Designing an antibody against a Complex 1 LYR domain protein

The target is a Complex 1 LYR protein domain-containing protein from Pentapetalae: MQKAIGAYREVLRLVRRLPKDSRPYYAKYARENFVNYREIDSNDPNALQELLQRTYNHSLWVLKKYSVDQSAADRLKNICSD

The starting antibody Fv, numbered sequentially along its heavy (HC) and light (LC) chains: VH: QVQLQESGPGLVKPSETLSLTCTVSGGSIDEFNAYWGWIRQPPGKGLEWIGSIEASGRTKYNPSLKSRVTISVDTSKNQFSLKMNSMTAADTAVYYCARWVEGFLSGSRGRFLRITMYWGQGTLVTVSS VL: QSALTQPPSVSGAPGQRVAISCTGSSANLRSSYSVHWYQQLPRTAPKLLIYGSNRRPSGVPDRFSGSQSGTSASLVITGLQPEDEADYFCQSSRPFSGYWVFGTGTKVTVL

Predicted complex (target, then binder):
């Protein structure tokens, strides 16, 4: 749970680097993924790993789409690699 | 309107490699919230998931097939592909490519993202000498 | 990969209710997995009928409903119509990944 909250906070920080018009969509998408994870049965051992890997890959894709330097995701990478 | 079309040989000899391509039109394969999958259906039987790939190149495979399956994506051609080694008669089936997409409902405060699944028409692959 | 288990066939008269079960091992179906349902008419590709265990895509009649509990899921067709005669497949999806397992399929016959 704490890793998931940390990843979510970092995604919201990255959303602030996007053009203003695009921020609501990506913030909502991130929120819905975190809410879905929070409601998952705690006995699913793979769900956190899948959430973290997907979150990082999605963030890289979004940063590339909007020409944001991908080094901005370095903190997120550290959270998601453990 | 996104469309998927399978292409490749309809006949493969035993022990040879199947190579299929799925061409995506009306949308981009480089899509952060999509999974691109291969599913097969032997004549008169059920559906079997082969594997899936996402834009990052990350793959998942059916464990029963993993040792002989490779799925890849070519974003420059807007295509993804299936290679399956060591084909046998048991591999005769209709092969489908598919697009699985997660988005959110327009105007919704809902908890769930909207999910859609698009299927290609399917292509029959017969394994015969 | 083992399939999700469905009855091979179910039948009902027009207007009746039929239900299709979908069960699996904990590797293939858990409360945290999503369950989806497909309708397949003869010689056609499958069509998404229910997603997220109980949600209908636009254009799917409300006589189709789904539910999930534990390692089980169910599709219910009320007010059975002749055009509902088809094969029905459940599918599980692991959260946040493209890992899928299909069911064995159920033929629905309208008497």
């Amino acid at each position: 749970m704490q890793k998931a909250i940390g990843a979510y906070r970092e995604v919201l920080r990255l959303v602030r680097r996007l053009p203003k018009d695009s921020r609501p969509y990506y913030a909502k998408y991130a929120r819905e993924n975190f809410v879905n994870y929070r409601e998952i049965d705690s006995n699913d051992p793979n769900a956190l790993q899948e959430l973290l890997q997907r979150t990082y890959n999605h963030s890289l894709w979004v940063l590339k789409k909007y020409s944001v330097d991908q080094s901005a995701a370095d903190r997120l990478k550290n959270i998601c690699s453990d | 309107q996104v469309q998927l079309q399978e292409s490749g040989p309809g006949l493969v000899k035993p022990s040879e490699t199947l190579s299929l391509t799925c061409t995506v039109s009306g949308g981009s394969i480089d899509e952060f919230n999509a999974y691109w999958g291969w599913i097969r259906q032997p004549p008169g039987k059920g559906l079997e998931w082969i594997g899936s790939i996402e834009a990052s190149g990350r793959t998942k495979y059916n464990p029963s097939l993993k040792s002989r399956v490779t799925i890849s994506v070519d974003t420059s051609k807007n295509q993804f592909s299936l290679k399956m080694n060591s084909m046998t008669a048991a591999d005769t089936a209709v092969y489908y490519c598919a697009r699985w997409v997660e988005g959110f409902l327009s105007g919704s405060r809902g908890r769930f993202l909207r999910i859609t699944m698009y299927w290609g028409q399917g292509t029959l692959v017969t394994v015969s000498s | 990969q083992s399939a999700l288990t469905q009855p091979p066939s179910v039948s009902g008269a027009p207007g009746q209710r039929v239900a299709i079960s979908c069960t699996g091992s904990s590797a293939n179906l858990r409360s945290s997995y999503s369950v989806h349902w497909y309708q397949q008419l003869p010689r056609t590709a499958p069509k998404l009928l229910i997603y997220g265990s109980n949600r209908r895509p636009s254009g799917v009649p409300d006589r189709f409903s789904g539910s999930q509990s534990g390692t089980s899921a169910s599709l219910v067709i009320t007010g059975l119509q002749p055009e509902d005669e088809a094969d029905y497949f459940c599918q599980s999806s692991r959260p946040f990944s493209g890992y899928w397992v299909f069911g064995t399929g159920t033929k629905v016959t309208v008497l």

All structures and binding effects here are computed, not measured.

The first mutant is HC Phe32Leu + Glu54Tyr + Arg58Phe + Arg111Tyr. HC Phe32 sits among the target's Tyr25, Tyr26, Tyr29, His58 and Trp61, and HC Arg58 pairs with its Glu50 and Gln53, while the other two only graze it. Predicted affinity is higher, making this the incumbent. HC Leu32 keeps most of the aromatic cluster, HC Tyr54 hydrogen-bonds to target Arg54, HC Phe58 lies against Gln53, Arg54 and Asn57, and HC Tyr111 reaches Val35 and Asn36. Broader packing probably helps, though no single mutation can take the credit.

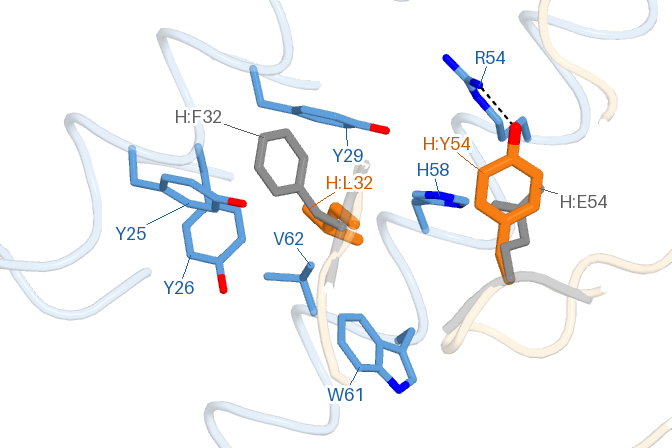
HC Phe32Leu + Glu54Tyr near target Tyr29, Arg54 and His58, with old side chains gray, new ones orange and the target blue. The close-ups each come from a single predicted structure, whose polar contacts are dashed; the text counts only contacts that most of the models share.

HC Leu32Glu + Ala55Ile changes two residues that touch target Trp61. Predicted affinity is much lower, and no reliable pose emerges. Burying a carboxylate among aromatic rings is a likely cost, and isoleucine may add crowding.

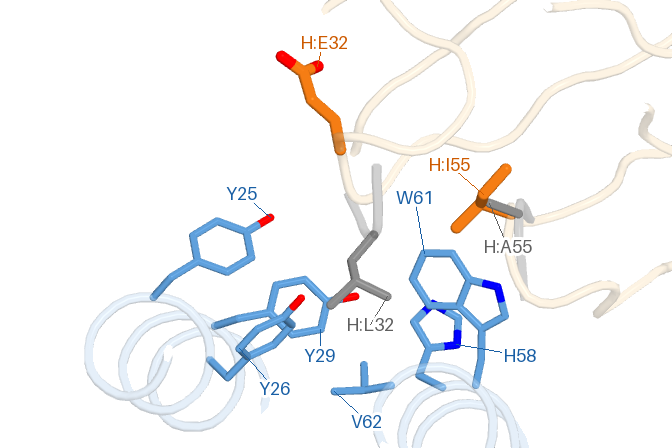
HC Leu32Glu + Ala55Ile overlaid on the incumbent's pose, beside target Tyr29 and Trp61.

In HC Lys60Gly + Tyr111Asn, the lysine being replaced forms a salt bridge with target Glu50, and the tyrosine rests on Val35 and Asn36. The result is lower predicted affinity. Neither replacement makes much contact, and LC Arg94 picking up Glu50 apparently does not compensate.

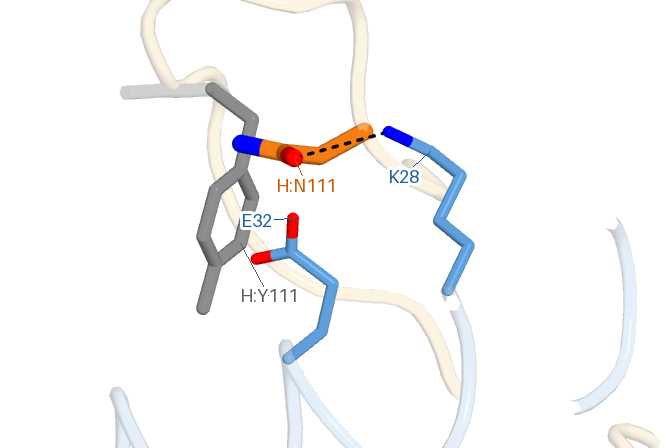
HC Tyr111Asn with target Lys28 and Glu32.

Next comes HC Asp30Phe + Ser56Tyr. Both original residues touch target Trp61, with the aspartate also pairing with Lys65 and the serine hydrogen-bonding to His58. Predicted affinity is far lower. The new rings still reach Trp61, but both polar links disappear, suggesting that bulk is a poor substitute here.

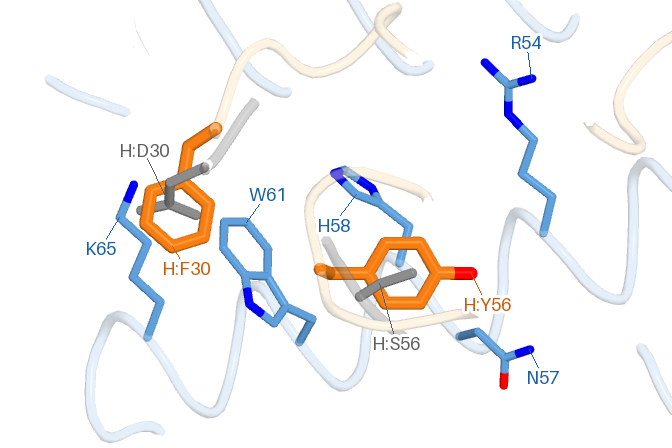
HC Asp30Phe + Ser56Tyr around target His58, Trp61 and Lys65.

HC Tyr54Arg + Phe58Trp + Tyr111Val + LC Ser97Thr alters both rings lying on target Arg54, along with contacts to Val35, Asn36 and Glu50. This gives much lower predicted affinity. The pose moves and HC Val111 loses touch, while the tryptophan and threonine keep their predecessors' partners. The new HC arginine sits close to target Arg54, so charge repulsion is a plausible contributor.

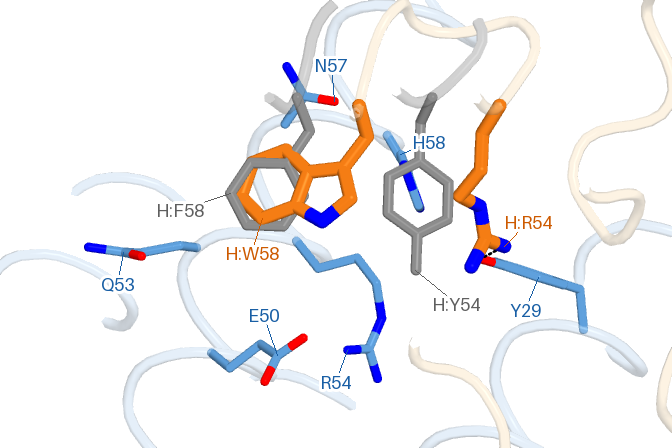
HC Tyr54Arg + Phe58Trp near target Tyr29, Arg54 and Asn57.

With HC Leu32Ser + Tyr54Phe + Phe104Pro + LC Pro95Ala, the affected contacts are, respectively, the target's aromatic cluster, Arg54 and His58, Glu32 and Asn36, and Ile40 and Ala47. Predicted affinity is sharply lower, with no dependable pose. Lost nonpolar packing, a missing hydroxyl or altered loop shapes could each be responsible.

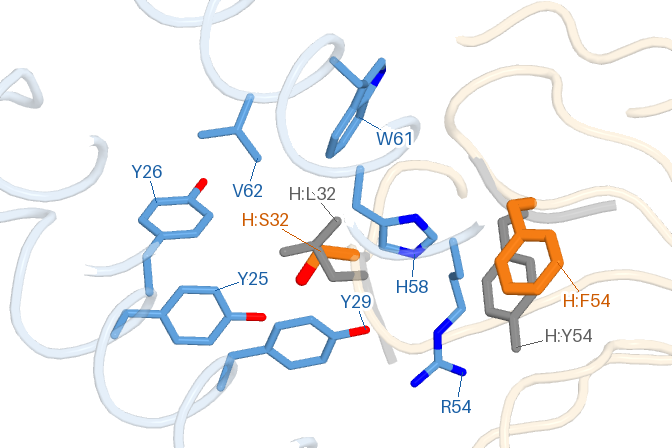
HC Leu32Ser + Tyr54Phe overlaid on the incumbent's pose, near target Tyr29, Arg54 and Trp61.

HC Phe58Tyr + Glu102Gln changes the ring on target Gln53, Arg54 and Asn57, plus a glutamate that only brushes Arg54. Predicted affinity is higher, and both mutations enter the incumbent. HC Tyr58 keeps the packing and adds a hydrogen bond to Gln53, while HC Gln102 makes no lasting contact. Elsewhere, LC Arg94 gains a salt bridge to Glu50. The hydroxyl is an appealing explanation, but it is not tested alone.

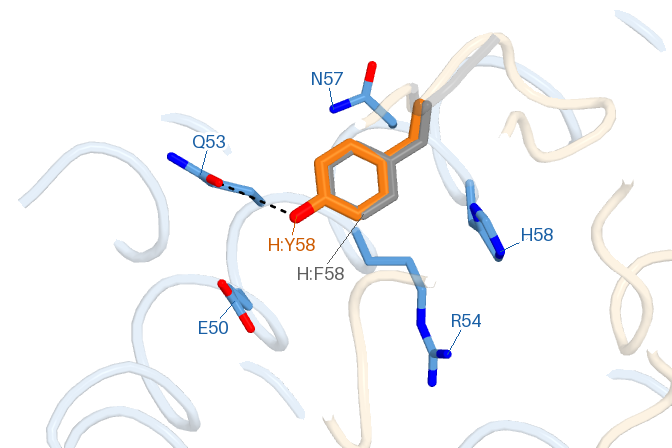
HC Phe58Tyr with target Gln53, Arg54 and Asn57.

HC Leu32Tyr + Ser56Asn + LC Arg94Lys + Phe96Arg involves the target's aromatic cluster, the His58 hydrogen bond and the Glu50 salt bridge. It also replaces LC Phe96, which nestles among target Tyr37, Ile40, Ala47 and Leu51. Here predicted affinity is far lower, and the model cannot place the antibody with confidence. Arginine seems ill suited to that largely nonpolar site, though the other changes may contribute.

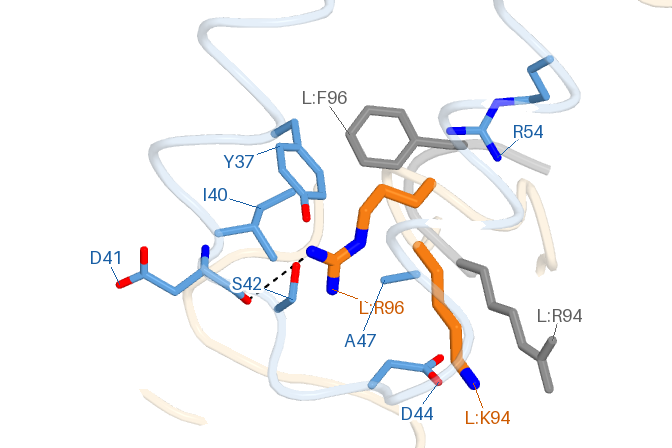
LC Arg94Lys + Phe96Arg with target Tyr37, Ile40, Ala47 and Arg54.

HC Tyr54Glu + Tyr58Pro + Lys60Arg + Tyr111Val replaces the tyrosines bonded to target Arg54 and Gln53, and two residues that now make little or no contact. Much lower predicted affinity follows. HC Glu54 hydrogen-bonds to His58 without pairing with Arg54, and HC Pro58 touches only Asn57. Losing the rings' coverage of this helix probably matters most.

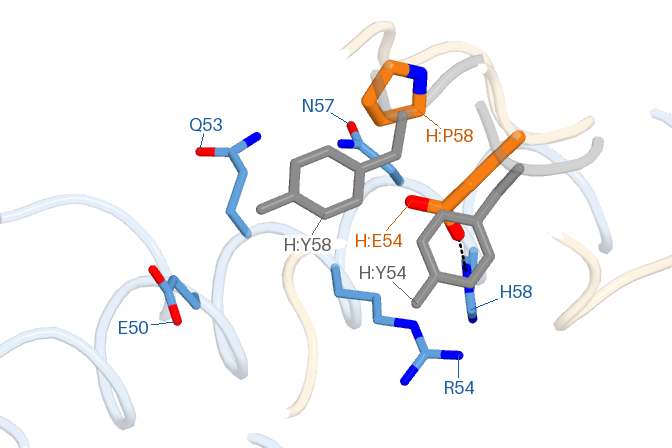
HC Tyr54Glu + Tyr58Pro near target Gln53, Arg54, Asn57 and His58.

In HC Ala55Gly + LC Ser32Gly + Tyr33Arg + Ser97Pro, the alanine touches target Trp61, the serines hydrogen-bond to Asp44 and Glu50, and the tyrosine skims Asp44 and Asn46. Predicted affinity is about the same, so the incumbent stays. In a shifted pose, the serine bonds are gone, but LC Arg33 pairs with Glu39 and LC Pro97 packs against Glu50 and Arg54. Gains and losses may cancel.

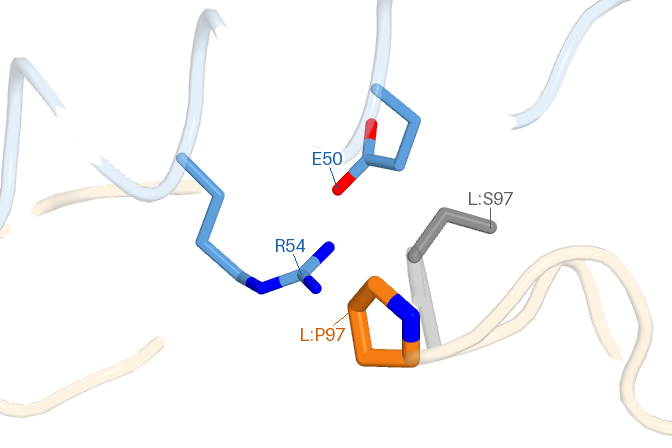
LC Ser97Pro beside target Glu50 and Arg54.

HC Tyr54Arg + Phe104Leu + LC Arg30Val + Ser31Arg changes residues that meet, in order, target Arg54 and His58, Glu32, Asn43 and Asp44, and, faintly, Asp41. Predicted affinity comes out much lower. HC Leu104 retains Glu32 and adds Val35, but LC Val30 loses the target loop and LC Arg31 gains nothing. The HC arginine again approaches target Arg54, consistent with repulsion.

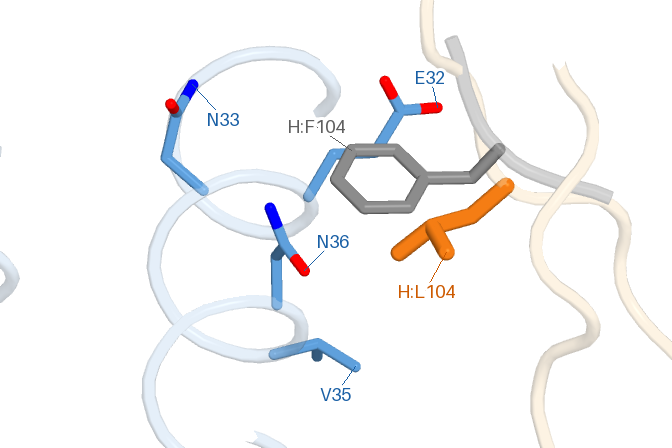
HC Phe104Leu near target Glu32 and Val35.

HC Phe104Arg + LC Arg94Ile swaps a ring resting on target Glu32 and an arginine touching Asn46 and paired with Glu50. Predicted affinity is lower by a wide margin. HC Arg104 meets Glu32 without forming a salt bridge, and LC Ile94 keeps only Asn46. Losing the Glu50 pairing may contribute, as may LC Arg30 letting go of Asn43 and Asp44.

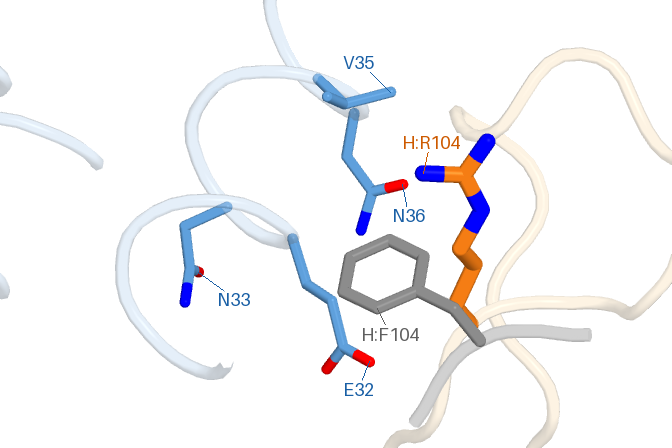
HC Phe104Arg near target Glu32 and Asn36.

HC Leu32Ile + Tyr111Arg + LC Ser32Arg + Phe96Val alters the occupants of both nonpolar sites, a tyrosine with no steady partner, and the serine bonded to target Asp44. Predicted affinity is far lower. HC Ile32 keeps the packing but not the backbone hydrogen bond to Tyr29, and LC Val96 no longer reaches Asn36, Ile40, Glu50 or Arg54. An underfilled site may outweigh the new salt bridge from LC Arg32 to Glu39.

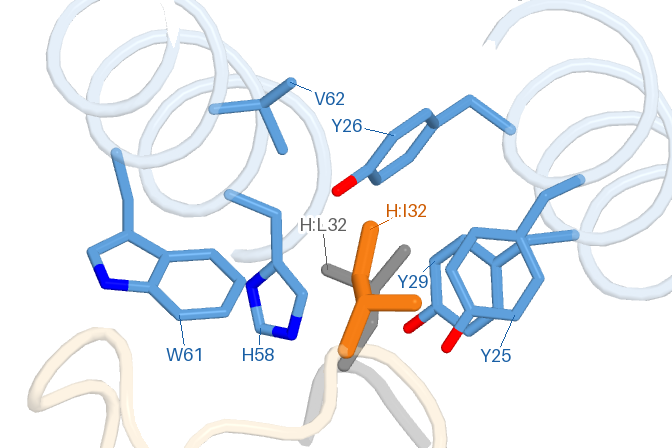
HC Leu32Ile among target Tyr25, Tyr26, Tyr29, His58 and Trp61.

HC Leu32Phe + Ser56Pro restores the original ring at the target's aromatic cluster and replaces the serine bonded to His58. This mutant has lower predicted affinity. The pose shifts, HC Phe32 misses Tyr25, Tyr26 and Trp61, and HC Pro56 touches only Trp61. Phenylalanine fits the cluster in the starting design, so the proline may be part of the disturbance.

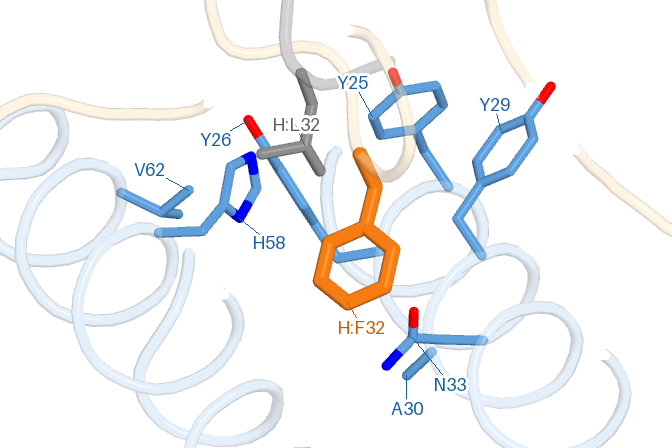
HC Leu32Phe near target Tyr29, Ala30 and His58.

HC Ser56Val + Tyr58Phe + LC Phe96Tyr + Ser97Arg changes the residues hydrogen-bonded to target His58, Gln53 and Glu50, and the ring against Ile40 and Leu51. Predicted affinity is much lower, and the pose is too uncertain to read contacts from. Removing several hydroxyls while adding one to a largely nonpolar site could explain it.

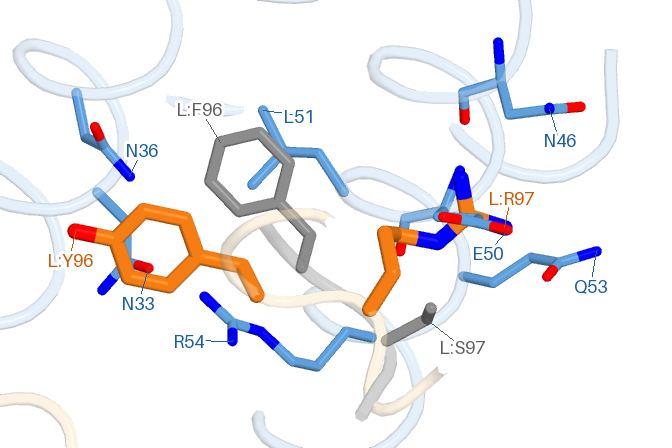
LC Phe96Tyr + Ser97Arg overlaid on the incumbent's pose, near target Glu50, Leu51 and Arg54.

The best design is the seventh mutant, with higher predicted affinity than the start and a confidently modelled interface. It carries HC Phe32Leu + Glu54Tyr + Arg58Tyr + Glu102Gln + Arg111Tyr: VH: QVQLQESGPGLVKPSETLSLTCTVSGGSIDELNAYWGWIRQPPGKGLEWIGSIYASGYTKYNPSLKSRVTISVDTSKNQFSLKMNSMTAADTAVYYCARWVQGFLSGSRGYFLRITMYWGQGTLVTVSS VL: QSALTQPPSVSGAPGQRVAISCTGSSANLRSSYSVHWYQQLPRTAPKLLIYGSNRRPSGVPDRFSGSQSGTSASLVITGLQPEDEADYFCQSSRPFSGYWVFGTGTKVTVL

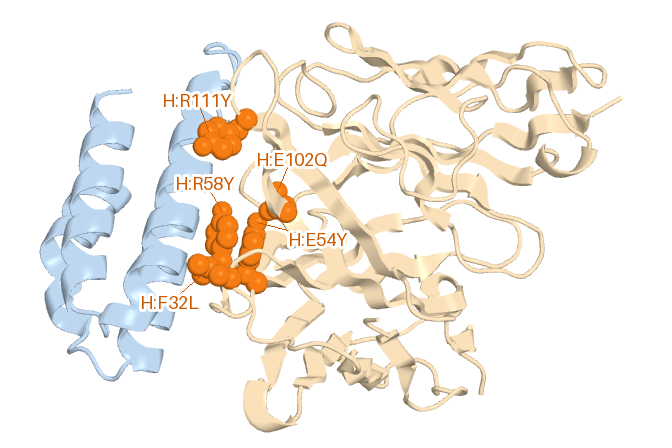
The final complex, with the target pale blue, the binder pale orange and side chains that differ from the start as orange spheres.

Because mutations always come in groups, preferences at single positions remain inferences. The predictions favor two nonpolar anchors: leucine at HC 32, in the target's Tyr25, Tyr26, Tyr29, His58 and Trp61 cluster, and phenylalanine at LC 96, against Tyr37, Ile40, Ala47 and Leu51. Along the helix bearing Gln53, Arg54, Asn57 and His58, they favor tyrosines at HC 54 and 58, which both pack and hydrogen-bond, with a small serine at HC 56.

Around the edges, the favored design pairs HC Asp30 with target Lys65, LC Arg94 with Glu50, and LC Arg30 with the Asn43 and Asp44 loop, while HC Phe104 rests on Glu32. HC 55 and LC 32, 33 and 97 look more adaptable, at least when changed together. The predictions argue against charged or undersized side chains at either anchor, arginine at HC 54 facing target Arg54, and trading the serine at HC 56 for something larger or more rigid.